A nanobody against a bacterial ArsR family transcriptional regulator

The surface this nanobody covers on its target, a bacterial ArsR family transcriptional regulator, is part helix and part strand. The helices mix aliphatic side chains with polar groups and lysines, while the strands offer hydrophobic packing and backbone hydrogen bonds. All structures and outcomes here are computed, not measured, and may be mistaken.

Target sequence: MGATKAYEFSTTENRLAKYAKALAHPARIAILKLLAKKATCQCGDIVEELPLSQSTVSQHLKELKEAGLIKGEIEGAKVCYCIDEKEWKQAQAWINKLFDTYNGGSNCC

Starting nanobody: EVQLVESGGGLVKPGGSLRLSCAASGFTFSVSIMAWFRQAPGKEREFVSAITFDDLIFYADSVKGRFTISRDNAKNSLYLQMNSLRAEDTAVYYCAAARQYVSTLGEEYFDVWGQGTLVTVSS

Predicted structure:
Amino acid sequence: MGATKAYEFSTTENRLAKYAKALAHPARIAILKLLAKKATCQCGDIVEELPLSQSTVSQHLKELKEAGLIKGEIEGAKVCYCIDEKEWKQAQAWINKLFDTYNGGSNCC
Amino acid sequence: EVQLVESGGGLVKPGGSLRLSCAASGFTFSVSIMAWFRQAPGKEREFVSAITFDDLIFYADSVKGRFTISRDNAKNSLYLQMNSLRAEDTAVYYCAAARQYVSTLGEEYFDVWGQGTLVTVSS
Repeated sequence: MGATKAYEFSTTENRLAKYAKALAHPARIAILKLLAKKATCQCGDIVEELPLSQSTVSQHLKELKEAGLIKGEIEGAKVCYCIDEKEWKQAQAWINKLFDTYNGGSNCC
Repeated sequence: EVQLVESGGGLVKPGGSLRLSCAASGFTFSVSIMAWFRQAPGKEREFVSAITFDDLIFYADSVKGRFTISRDNAKNSLYLQMNSLRAEDTAVYYCAAARQYVSTLGEEYFDVWGQGTLVTVSS
């Protein structure tokens, strides 16, 4: 019998899983769609534009920021959020790369 | 019971330091925006500093560079390190929490308040 081999996930797999985890909630999808429509950081009340309770919005924003998909800024006494454009494009690229690994066997049809 | 309890106030000479603490209970501290406000005798309560659930930090101009806010989510505690204290820093200092999402750090958005701790800066 061969030696037991521990599987270690690559940086790529871990980063993709991080982005996927952040996207795995309808509230976080709604927040990202709202922020993506606005080209600049938004200092407005996100709760007023979304069907979310104010008590859960903070947790969702925390999850999105920890994944890197959004960033926060301070402007005076206002807390503002926006898409982190670099991380957004990176997440897009990694997610597309995963889906592209399946080429399908239906060329004959 | 939702509660904020401040401690660490006292009498200190100008140029001195104090560290305020605020113990929170009865709500989810880690996703709340936490803040310090103060009210000097005969004045309206004013904003001092805030720290968001995702560690964005704000200071009033009058305290920038002298005060440091921090939070410890494991201990449900908020802190204010006050250095280089001046006579105009004399006030009752209040711990406050916004348990719901807010995009503006105005006093009206904070729904939990402590009873305050007195800081006196005098010779």

Residues are numbered sequentially along each chain, not by an antibody scheme. In the starting binder's CDR2, Phe53 lies on a target helix, Asp54 forms a salt bridge with target Lys65, and Leu56 and Phe58 cover target Ile74. In CDR3, Tyr101 sits among helical residues, while Ser103 and Leu105 pair with the target's backbone. Each candidate is an edit of the incumbent, the best design so far, and is compared with it.

L56F, in CDR2, ranks lower. The leucine rests on Gly72 and Ile74 of a target strand, whereas the phenylalanine variant has no reliable pose. A rigid ring may fit this spot less well than a branched aliphatic chain.

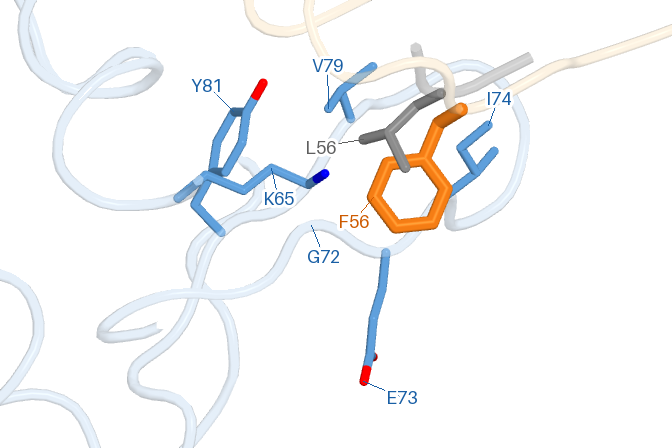
L56F, with the old side chain gray, the new one orange, and target residues including Gly72, Ile74 and Tyr81 blue. The close-ups each come from a single predicted structure, whose polar contacts are dashed; the text goes by what most predictions agree on, which may be fewer bonds.

The calculation disfavors S103T in CDR3. The serine makes a main-chain hydrogen bond with target Val79, and the threonine cannot be placed with confidence. Its extra methyl group may be awkward where two backbones approach closely.

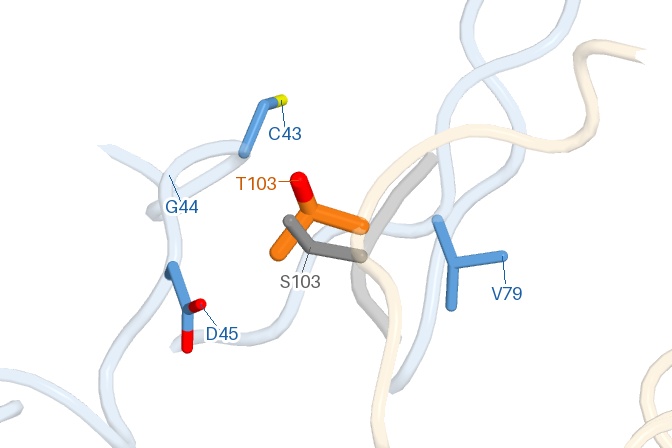
S103T with target Gly44, Asp45 and Val79.

With L56A, the modelled interaction gets weaker. The new pose is uncertain, but alanine probably lacks the reach to cover target Gly72 and Ile74 as leucine does.

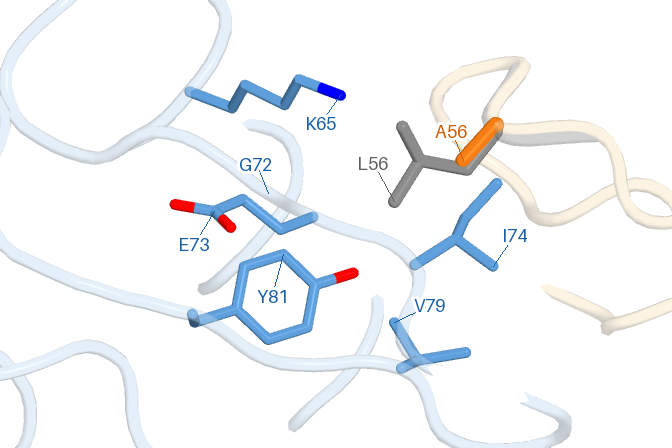
L56A laid onto the earlier design's pose, near target Gly72, Ile74 and Tyr81.

R99Q, in CDR3, leaves the ranking about level, and arginine stays. It only grazes target Ser55, and glutamine finds no lasting partner, so the charge here seems to contribute little.

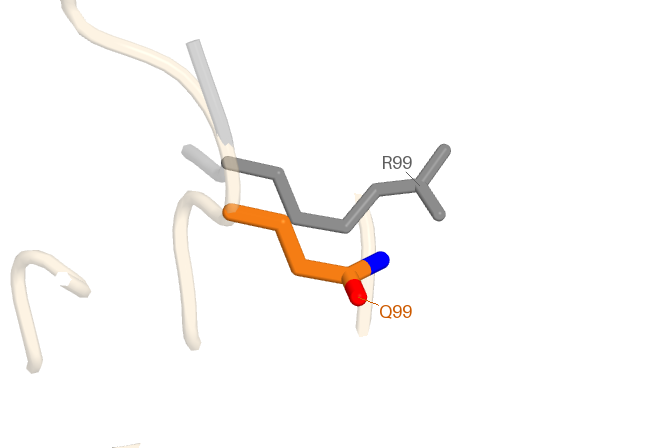
R99Q, with no target residue close enough to be drawn.

The CDR2 edit I57V roughly ties with the incumbent and is not kept. Isoleucine merely brushes target Ile74, which may be why it can spare a methyl group, although the valine's placement is unresolved.

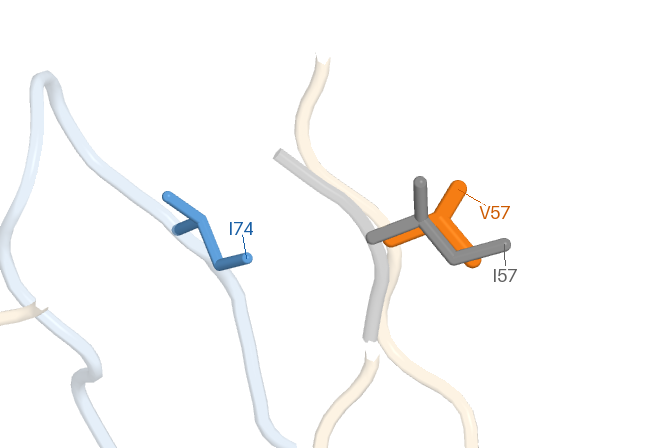
I57V beside target Ile74.

Q100T, in CDR3, makes little difference by the score. Glutamine lightly touches Gln54 and Ser55 on a target helix, and threonine settles against Gln54. The closer contact brings no evident benefit, so glutamine remains.

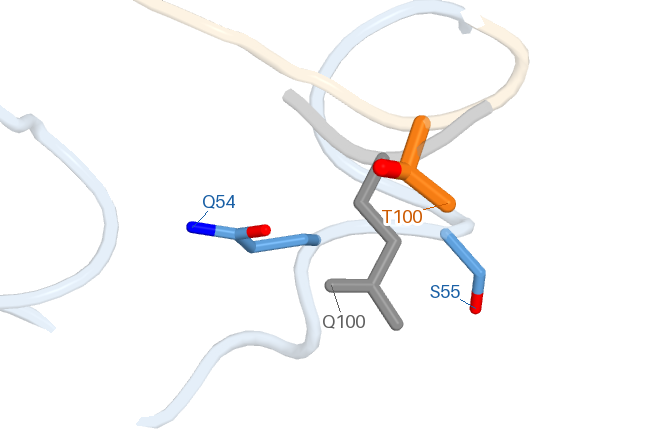
Q100T with target Gln54 and Ser55.

The Y101M candidate is less likely to bind, by the model. The CDR3 tyrosine nestles against target Val47, Gln54, Val57 and Leu61, and its backbone bonds to that of Gln54. Methionine yields no dependable pose, suggesting that a slender, flexible chain cannot replace the broad ring.

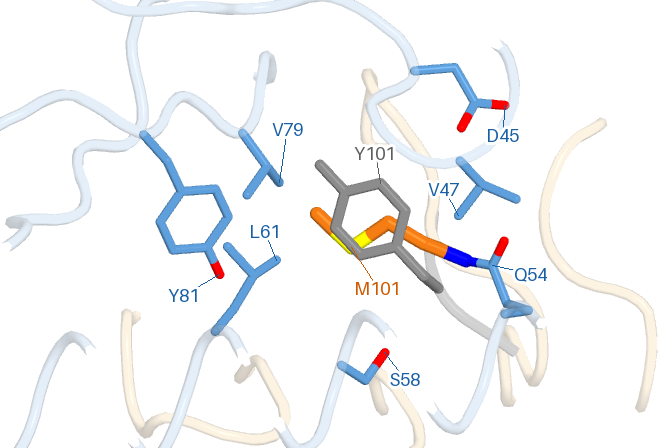
Y101M among target Val47, Gln54, Leu61 and Tyr81.

T104N, in CDR3, ranks higher and becomes the incumbent. Both residues only skim target Ala77 and Lys78, while binder Leu56 gains packing against target Tyr81. Asparagine may suit the loop's shape better, but the local contacts do not explain the gain.

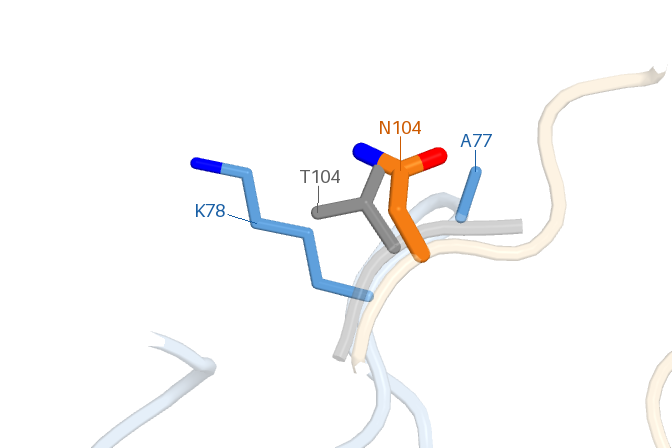
T104N beside target Ala77 and Lys78.

I57E is inferior by the score. Isoleucine's contact with target Ile74 is marginal, and glutamate has no trustworthy placement, so the cause is unclear. A charge may be unwelcome near this hydrophobic patch.

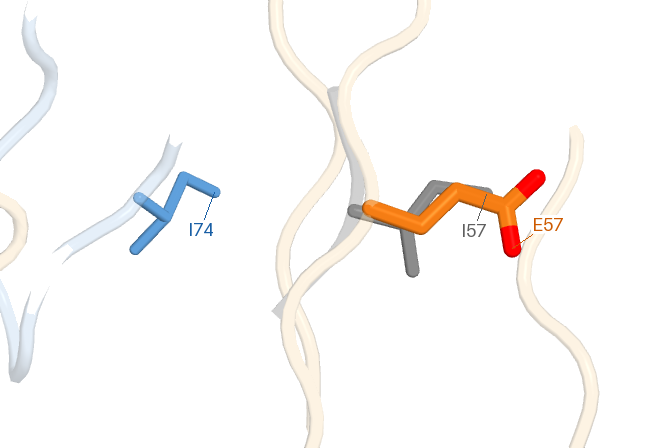
I57E beside target Ile74.

L56S is strongly disfavored by the calculation. Leucine now lies against target Gly72, Glu73, Ile74 and Tyr81, and the serine variant has no settled pose. Together with phenylalanine and alanine, this small polar residue points to a need for medium-sized aliphatic bulk.

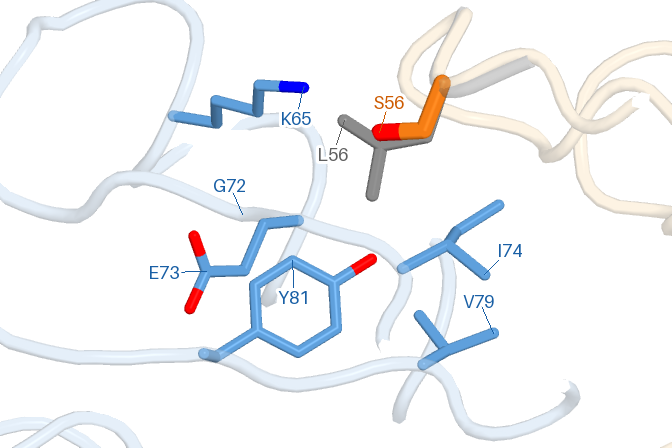
L56S laid onto the earlier design's pose, near target Gly72, Glu73, Ile74 and Tyr81.

F53W, in CDR2, makes the modelled interaction much weaker. Phenylalanine lies across Ser58, Leu61 and Lys62 of the target helix. Tryptophan cannot be positioned reliably, and its double ring may be too large for the site.

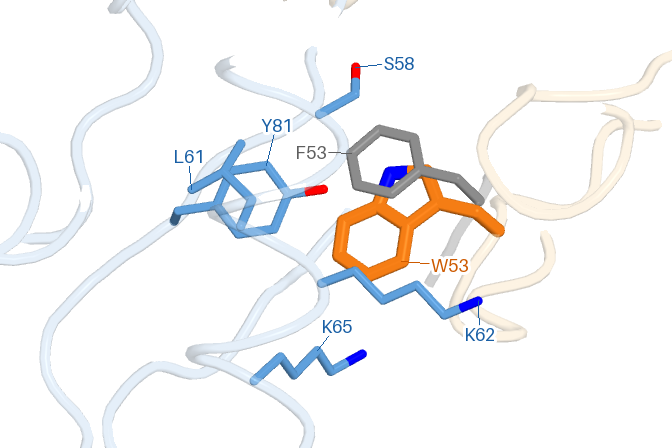
F53W with target Ser58, Leu61 and Lys62.

The F53H candidate ranks lower. No firm pose replaces the phenylalanine's packing on the helix. Histidine keeps a flat ring, but its polarity probably makes it a poorer partner for target Leu61.

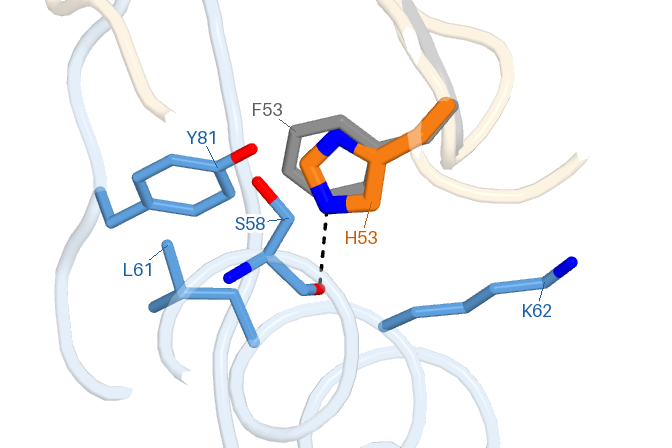
F53H with target Ser58, Leu61 and Lys62.

F58A, in CDR2, is strongly favored by the calculation and joins T104N in the incumbent. Phenylalanine contacts target Ile74 and Gly76, whereas alanine keeps only Ile74. The gains appear in CDR3: binder Tyr101 packs against target Ile46 and hydrogen-bonds to its backbone, and binder Ser103 meets target Asp45. Removing the ring may let the whole nanobody seat more closely, a reminder that a side chain can make contacts and still be in the way.

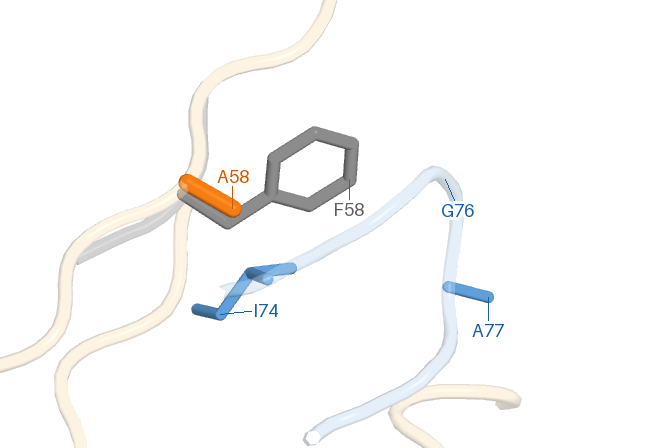
F58A with target Ile74, Gly76 and Ala77.

With Q100G, the modelled interaction gets stronger, and the edit is carried forward. Glutamine in the incumbent leans on target Gln54, while glycine only grazes Gln54, Ser55 and Ser58. New hydrogen bonds join the backbones of binder Val31 (CDR1) and Tyr101 to target Ser58, and Tyr101 also bonds to the backbone of target Gly44. In exchange, target Lys62 loses its hydrogen bond with binder Ser30 and its packing with binder Phe53, and Tyr101 stops packing against target Gln54. Glycine's small size and flexibility plausibly allow this trade.

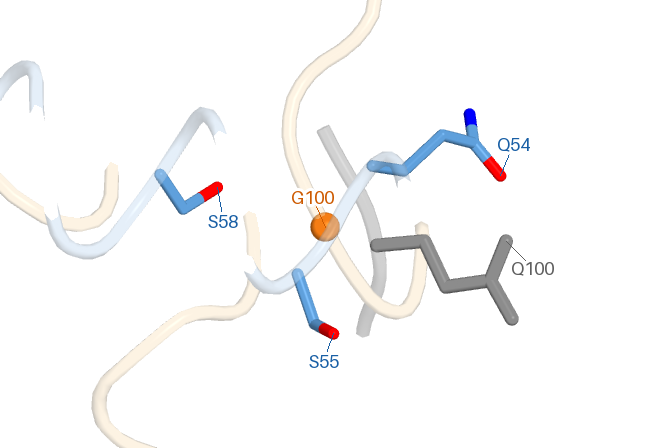
Q100G with target Gln54, Ser55 and Ser58.

G100H makes binding less likely, by the model. Histidine presses on target Gln54 and Ser55, which glycine hardly reaches. However, binder Val31 loses its bond to target Ser58, and binder Tyr101 loses its backbone pairing with target Gln54 and its packing against target Tyr81. Bulk here appears to displace more valuable contacts.

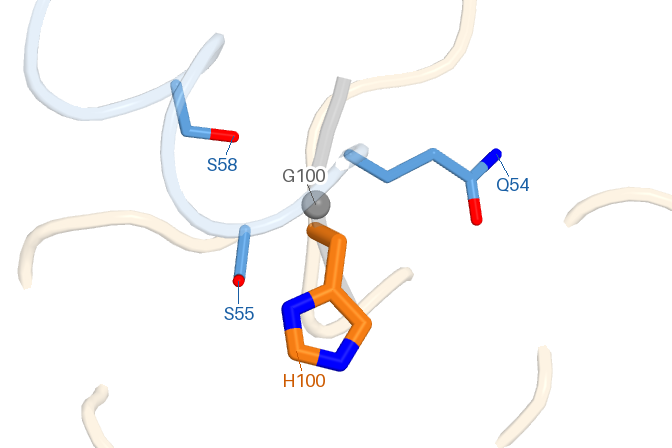
G100H with target Gln54, Ser55 and Ser58.

F53L ranks far lower. Phenylalanine covers target Ser58 and Leu61; leucine keeps Ser58 but exchanges Leu61 for Lys62, and binder Tyr101 regains packing against target Gln54. Neither gain seems to make up for losing a flat, nonpolar ring against Leu61.

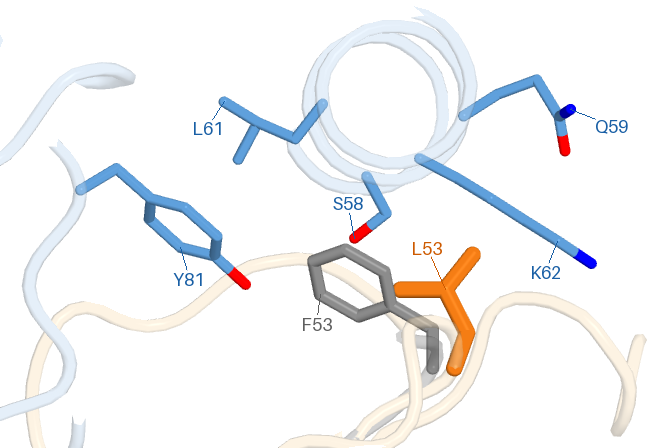
F53L with target Ser58, Leu61 and Lys62.

The best design overall carries F58A, Q100G and T104N. It ranks far higher than the start, and its interface is predicted with confidence.

Final nanobody: EVQLVESGGGLVKPGGSLRLSCAASGFTFSVSIMAWFRQAPGKEREFVSAITFDDLIAYADSVKGRFTISRDNAKNSLYLQMNSLRAEDTAVYYCAAARGYVSNLGEEYFDVWGQGTLVTVSS

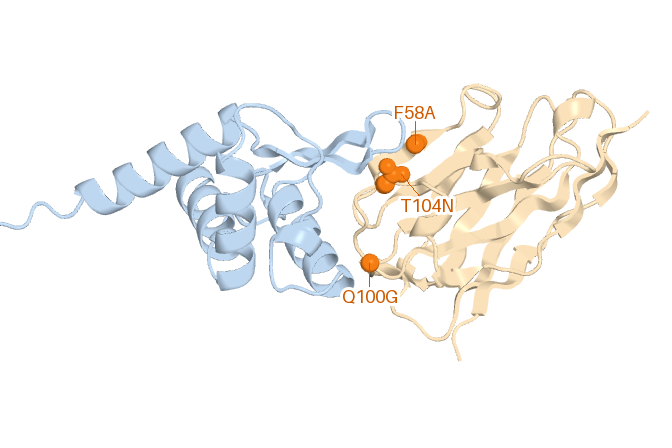
The whole final complex, with the target pale blue, the binder pale orange, and the edits F58A, Q100G and T104N as orange spheres.

Against this target, the predictions favor a binder anchored by Tyr101, Phe53 and Leu56. The tyrosine supplies a ring for target Ile46, Val47, Val57, Leu61 and Tyr81, and a hydroxyl for the nearby backbone. Position 53 does best with a phenyl ring on the helix, and position 56 with leucine on the strands. Polar support comes from the binder's Ser103 and Leu105 backbones, paired with target Val79 and Ala77, and from binder Asp54, which engages target Lys65 and Tyr81 but is never varied.

Around these anchors, the predictions favor small binder residues, alanine at 58 and glycine at 100, along with asparagine at 104. They disfavor resizing the anchors, making 53 or 56 polar, and placing threonine at 103 or glutamate at 57. Extra contact beside an anchor is best avoided when it costs the anchor its own fit.